User: Which surface of this Bifidobacterium phage tail protein does the nanobody cover?

Target: MSDVVSAVVYPGKLNLTAQQFEQIFGWQFSANTRVEATSPIVEWEDKKPTDKKKLFDGKPAYEARGLEAAALDPTTGEHELQVKGVKVRVRQPVSIPRWTAFVPEGNVTVTFSAFNGTLNCSVLVDNLVPVQRPQAK

Starting nanobody: QVQLQESGGGLVQAGGSLRLSCAASGNTSGIDVMGWYRQAPGKEREFVAGINPTYTKYADSVKGRFTISRDNAKNTVYLQMNSLKPEDTAVYYCAAGNGYSDELYWGQGTQVTVSS

A model of the two together, with the target as the first chain:
Amino acid sequence: MSDVVSAVVYPGKLNLTAQQFEQIFGWQFSANTRVEATSPIVEWEDKKPTDKKKLFDGKPAYEARGLEAAALDPTTGEHELQVKGVKVRVRQPVSIPRWTAFVPEGNVTVTFSAFNGTLNCSVLVDNLVPVQRPQAK
Amino acid sequence: QVQLQESGGGLVQAGGSLRLSCAASGNTSGIDVMGWYRQAPGKEREFVAGINPTYTKYADSVKGRFTISRDNAKNTVYLQMNSLKPEDTAVYYCAAGNGYSDELYWGQGTQVTVSS
């Protein structure tokens, strides 16, 4: 019997406040290089990008390519456990310096989908703000 | 205009420790981040650790074993490397610059060799 479904869309969408996101996931975001999210996400046709902005709940969004998600490591008390497979999108253009931790501000939409057996996670935030704590001691 | 000088590399047995230093000199007024990269033979240069005034970041492969720190008065960054493994063998490069810049200043590198 061969009944494995490989192209399942997994409809999971969570509309959260930044506080709820912290309580449920608690991820922080940082990058090893500067991240520039200044070009809106566009629709694709025939495997090519178009000039048409892709809309997320009726508005464009910007992909913060290069941000890595990290969860709290209970053994260290630091956000050091890498969470792979997470895309970060922002409602407005942002510029993020290297080696700085950021967290969501405002509304957060977490979307899970499955395609060909691969689970994808995207985090769409109104804004990203730096974590306000000393690390350089 | 900025020069970075690494020191502290060498040969060490697996399980041992080394402390790398990197001093910045010249026009350092634009430097707000410092960090370490490494490159093993036949591999691409990879991130190891970075520091700014409020945050430290580590590659997953070194978390819990390496500690980055900075002496701002001396414009010097350190990398304390504990529990060293043969996989840590590489040339270690100091990097420094502005966090919003695409470009960093680089040192000449210091060899770290971990024997099994």
């Amino acid at each position: 019997m061969s009944d494995v479904v490989s192209a399942v869309v997994y409809p999971g969408k969570l509309n959260l406040t930044a506080q709820q996101f912290e309580q449920i996931f608690g991820w922080q975001f940082s990058a090893n290089t500067r991240v520039e999210a200044t070009s809106p996400i566009v629709e694709w046709e025939d495997k090519k990008p178009t000039d048409k902005k892709k809309l997320f709940d009726g508005k464009p969004a910007y992909e913060a390519r290069g941000l890595e998600a990290a969860a709290l490591d209970p053994t260290t008390g630091e956000h050091e456990l890498q969470v792979k497979g997470v895309k970060v999108r922002v409602r407005q253009p942002v510029s993020i310096p290297r080696w700085t931790a950021f967290v969501p501000e405002g509304n957060v939409t977490v979307t899970f989908s499955a395609f060909n057996g691969t689970l994808n996670c995207s985090v769409l935030v109104d804004n990203l703000v730096p974590v306000q704590r000393p690390q350089a001691k | 205009q900025v020069q970075l000088q690494e020191s502290g590399g060498g040969l060490v047995q697996a399980g041992g420790s080394l402390r790398l230093s990197c001093a910045a000199s010249g026009n350092t007024s634009g430097i707000d981040v410092m960090g370490w990269y490494r490159q093993a033979p036949g591999k691409e240069r990879e991130f190891v650790a970075g520091i700014n005034p409020t945050y430290t970041k580590y590659a997953d492969s070194v978390k819990g074993r390496f500690t980055i720190s900075r002496d701002n008065a001396k414009n010097t960054v350190y990398l304390q490397m504990n529990s060293l493994k043969p996989e840590d063998t590489a040339v270690y490069y100091c990097a420094a610059g502005n966090g919003y810049s695409d470009e960093l200043y680089w040192g000449q590198g210091t060899q770290v060799t971990v024997s099994s």

Model: It covers the target's S95 to A101 stretch, along with S30 to R34, E68, E80 and Q82. Both CDR and framework residues make contact. Numbering runs sequentially along each chain, without an antibody scheme. All structures and binding effects here come from computation rather than measurement.

User: Does T56A in CDR2 loosen the binder's hold?

Model: No, the predicted hold becomes firmer, and the change enters the parent sequence, the best design so far. Threonine grazes target Q135, while the smaller alanine grazes A136 and K137. Such faint contacts do not explain the gain.

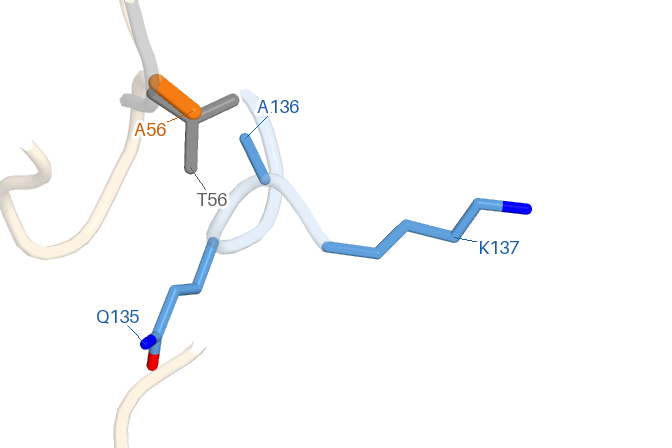
T56A near target Q135, A136 and K137, with the old side chain gray, the new one orange and the target blue. These views use one predicted model apiece and draw its polar contacts as dashes; the text follows the consensus of the predictions, so the two can differ.

User: Is binding enhanced by G99S with L104Y in CDR3?

Model: No, predicted binding is greatly diminished. In the parent sequence, G99 makes a backbone hydrogen bond with target R98, and binder L104 rests against that arginine. The variant has no reliable pose, so neither change can be singled out.

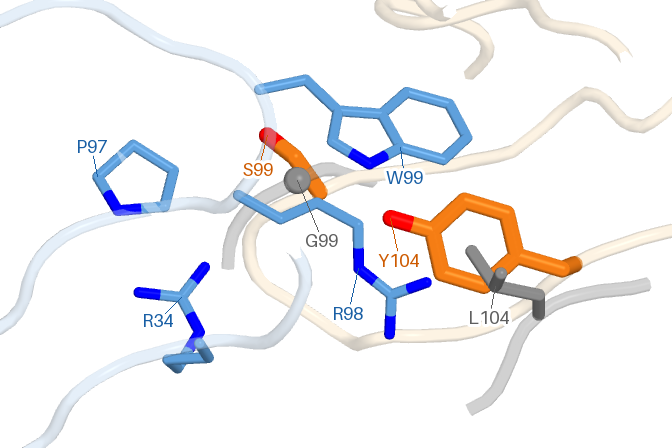
G99S and L104Y with target R34, P97, R98 and W99.

User: Would I51L with P53T in CDR2 mature affinity?

Model: Yes, modelled affinity improves, and both are kept. Leucine, like isoleucine, only brushes target W99, and threonine loses proline's backbone hydrogen bond to target Q135. Binder N52 moves its hydrogen bond from the target's W99 backbone to that of R98 and now packs against W99. The benefit may therefore be indirect.

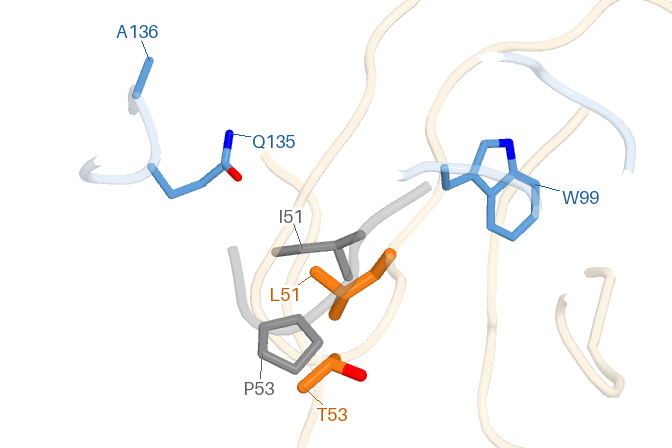
I51L and P53T with target W99, Q135 and A136.

User: Does G35F in CDR1, paired with L104Y, weaken the hold?

Model: Yes, the computed hold is much reduced. Binder G35 lies just within reach of target W99, and binder L104 meets target R98. The added rings may crowd this region, but there is no dependable pose to check.

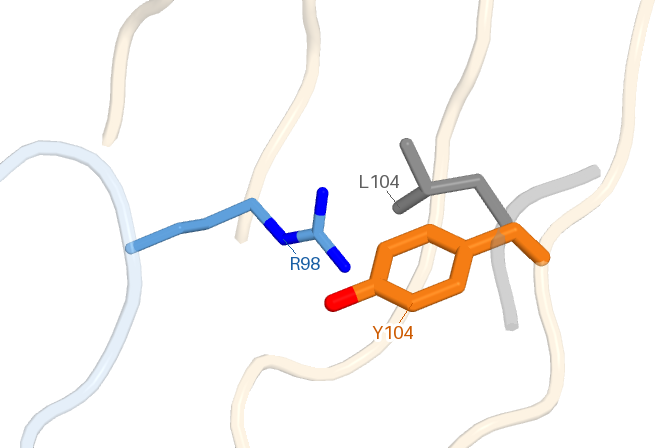
L104Y beside target R98, with the variant laid onto the earlier pose.

User: Do Y55S and K57F in CDR2 enhance binding?

Model: No, expected binding falls steeply. Serine gives up the tyrosine ring's packing against target W99, T100 and A101. Phenylalanine reaches those residues, but cannot replace lysine's hydrogen bond to target S30 or its salt bridge with E68. Either loss could matter.

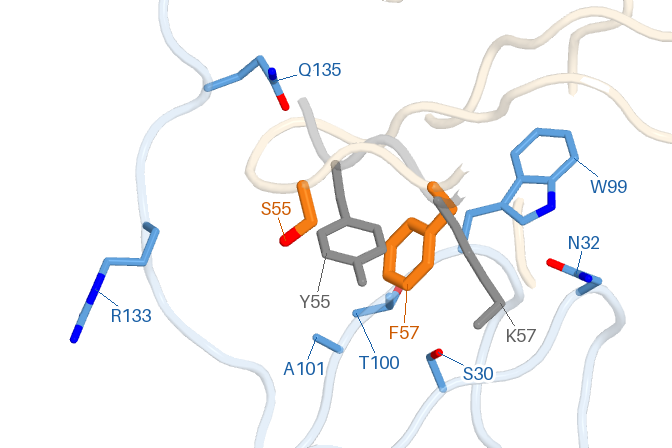
Y55S and K57F with target S30, N32, W99, T100 and A101.

User: Is G50P in CDR2 an affinity-maturing change?

Model: No, it severely erodes predicted affinity. Glycine lightly touches target W99, whereas proline makes no lasting contact. Binder Y55 also loses target A101, and binder K57 loses its hydrogen bond to target S30. Proline's constrained backbone may displace these neighbours.

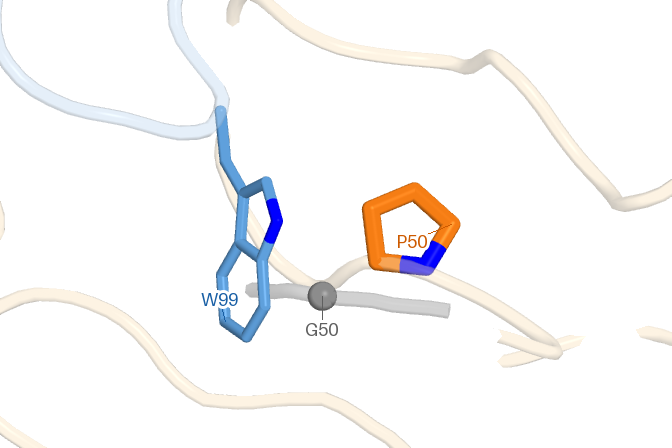
G50P beside target W99.

User: Is the hold reduced by G50L with A56R?

Model: Yes, the modelled hold is far weaker. Leucine presses on target W99, and arginine forms a salt bridge with target E78 where alanine had no stable partner. However, the pose shifts, and binder F47 and N52 stop packing against W99. The new contacts seem to come at the expense of existing ones.

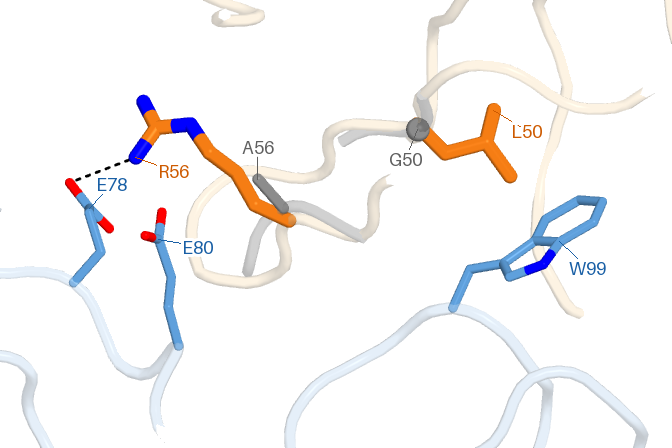
G50L and A56R with target E78, E80 and W99, the old binder laid onto the new pose.

User: Does the Y100W variant in CDR3 bind better?

Model: No, predicted binding is essentially unaltered, so tyrosine stays. Both rings lie against target S95, I96 and P97, suggesting that either aromatic suits this patch. Tryptophan's backbone gains a hydrogen bond to target R34, while binder D102 loses its packing there.

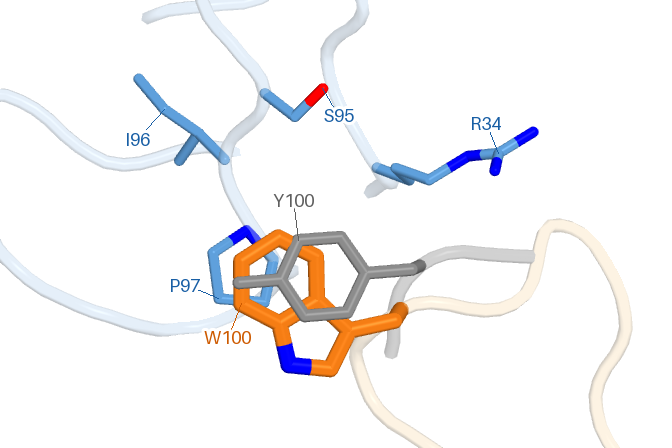
Y100W with target R34, S95, I96 and P97.

User: Would T28I in CDR1 with N52S in CDR2 count as affinity maturation?

Model: Yes, computed affinity rises, and both join the parent sequence. Binder position 28 has no persistent contact before or after. The compact serine hydrogen-bonds to the target's W99 backbone, replacing asparagine's bond to the R98 backbone and its packing on W99 and T100. Framework K63 also regains a hydrogen bond to the backbone of target E80. Neither change is tested alone.

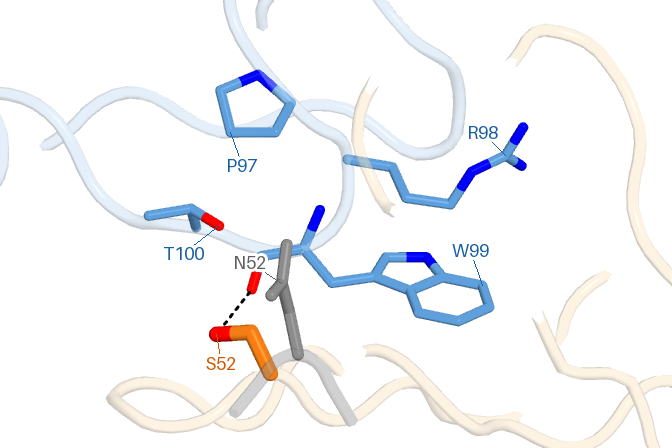
N52S with target P97, R98, W99 and T100.

User: Does G99D lessen the binder's grip?

Model: Yes, the predicted grip weakens sharply. Aspartate contacts target R34 and P97, but glycine's backbone pairing with R98 disappears. Binder S101 also loses its bond to R98, and binder Y100 no longer packs against target S95 and P97. Glycine probably permits a loop shape that aspartate disfavors.

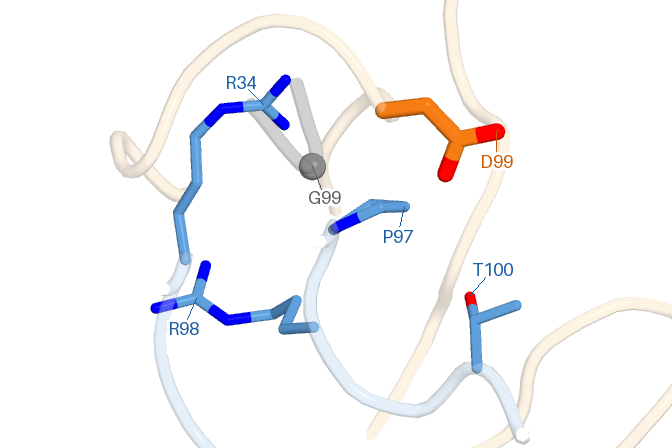
G99D with target R34, P97, R98 and T100.

User: Is binding enhanced by M34N in CDR1?

Model: No, modelled binding is about the same, and methionine remains. Both residues merely skim target W99, which may be why swapping a hydrophobic side chain for a small polar one matters little.

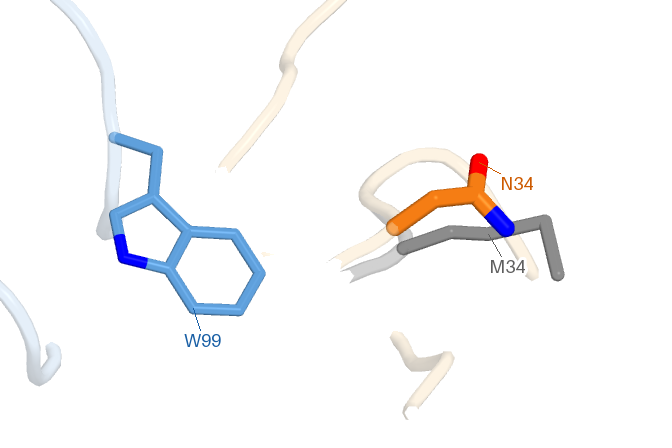
M34N beside target W99.

User: Would M34V with Y55F mature affinity?

Model: No, the pair erodes expected affinity. Valine still only brushes target W99, and phenylalanine keeps tyrosine's packing against target S30, W99, T100 and A101. The tyrosine hydroxyl is gone, as is binder K63's packing on target E80, but the contacts offer no clear cause.

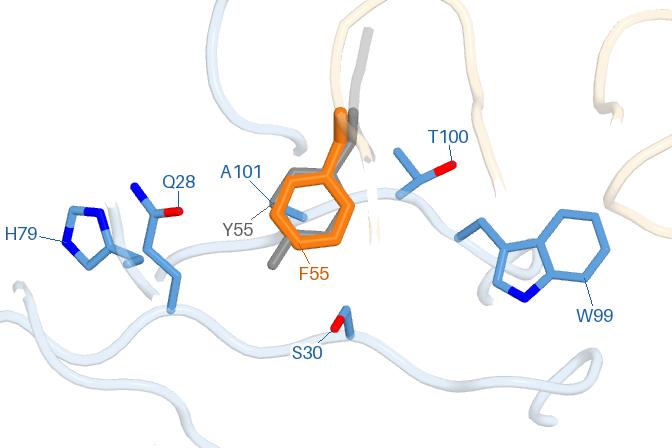
Y55F with target S30, W99, T100 and A101.

User: Do G50W and the CDR3 change S101D reduce the hold?

Model: Yes, the computed hold drops greatly, and no credible pose emerges. In the parent sequence, G50 borders target W99, and the backbone of binder S101 bonds to target R98. Tryptophan may be too bulky for glycine's place, though the added negative charge could also contribute.

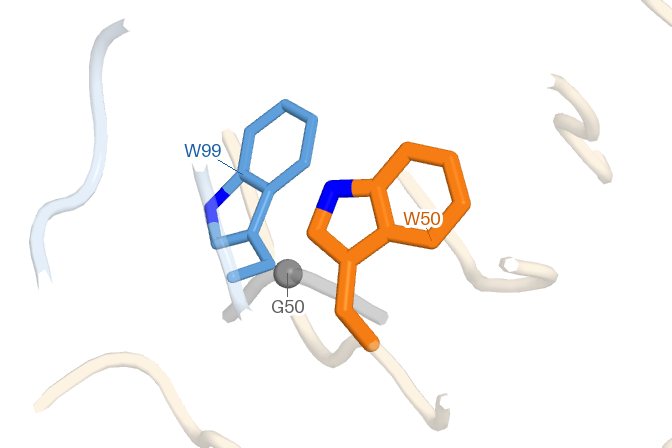
G50W beside target W99.

User: Does M34R with Y100H improve binding?

Model: No, predicted binding is much diminished, and the nanobody sits differently. Its new arginine leans on target W99, which methionine only grazed. Histidine loses tyrosine's packing across target S95 to P97 and the backbone bond to target R34. The smaller, more polar ring may cover that patch poorly, or the arginine may redirect the binder.

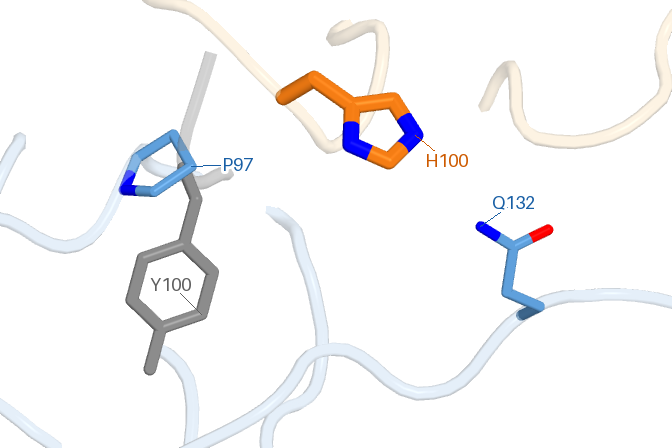
Y100H with target P97 and Q132, the old binder laid onto the new pose.

User: Are G50N and S101N affinity-maturing together?

Model: No, modelled affinity erodes badly. Amide side chains replace the glycine next to target W99 and the serine whose backbone bonds to target R98. The variant cannot be placed with confidence, so the fate of those contacts is unknown.

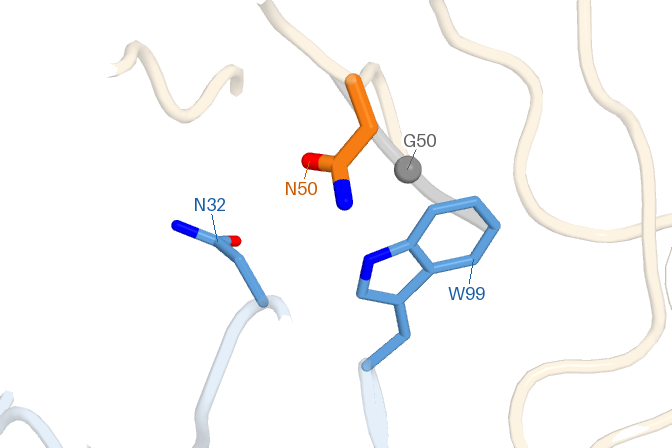
G50N with target N32 and W99.

User: Does G50S with L104V loosen the hold?

Model: Yes, the predicted hold is far looser. Even serine may be too large beside target W99, or valine too short to reproduce leucine's packing against target R98. Without a trustworthy pose, both remain inferences.

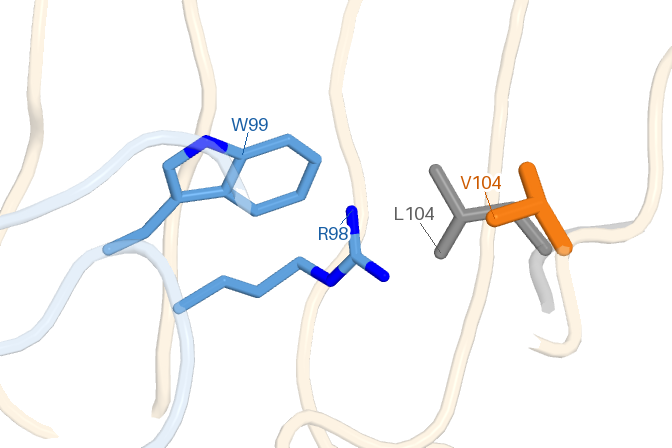
L104V with target R98 and W99, the variant laid onto the earlier pose.

User: Which design comes out best, and what does this target want from a binder?

Model: The best carries T28I, I51L, N52S, P53T and T56A: QVQLQESGGGLVQAGGSLRLSCAASGNISGIDVMGWYRQAPGKEREFVAGLSTTYAKYADSVKGRFTISRDNAKNTVYLQMNSLKPEDTAVYYCAAGNGYSDELYWGQGTQVTVSS

Its predicted binding is far better than the starting nanobody's, with moderate confidence in the interface.

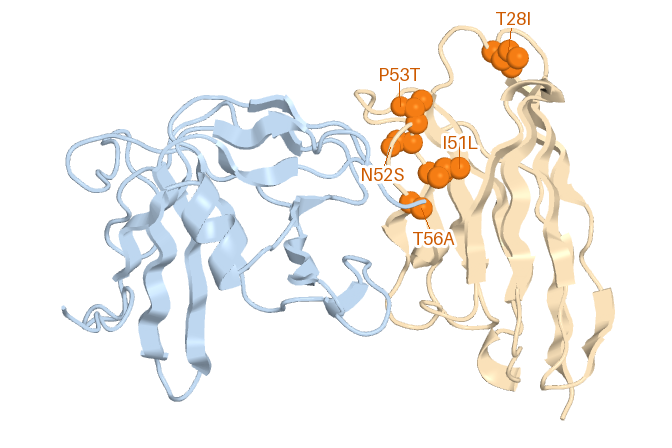
The final complex, with the target pale blue, the binder pale orange and the changed side chains as orange spheres.

The predictions favor surrounding target W99 with the binder's hydrophobic V33 and aromatic Y37, F47 and Y55. Binder K57 adds a long, positively charged side chain that also reaches target S30 and E68, and the small, polar S52 bonds to the target backbone. In CDR3, they favor glycine at 99 and a large aromatic at 100, lying over target S95 to P97. The best design also retains S101 and L104 against target R98, and the acidic D102 opposite target R34.

They disfavor aspartate at binder position 99, losing Y55 and K57 together, and replacing G50. Every variant that alters binder G35, G50, G99 or L104 fares far worse, although only G50P and G99D are tested alone.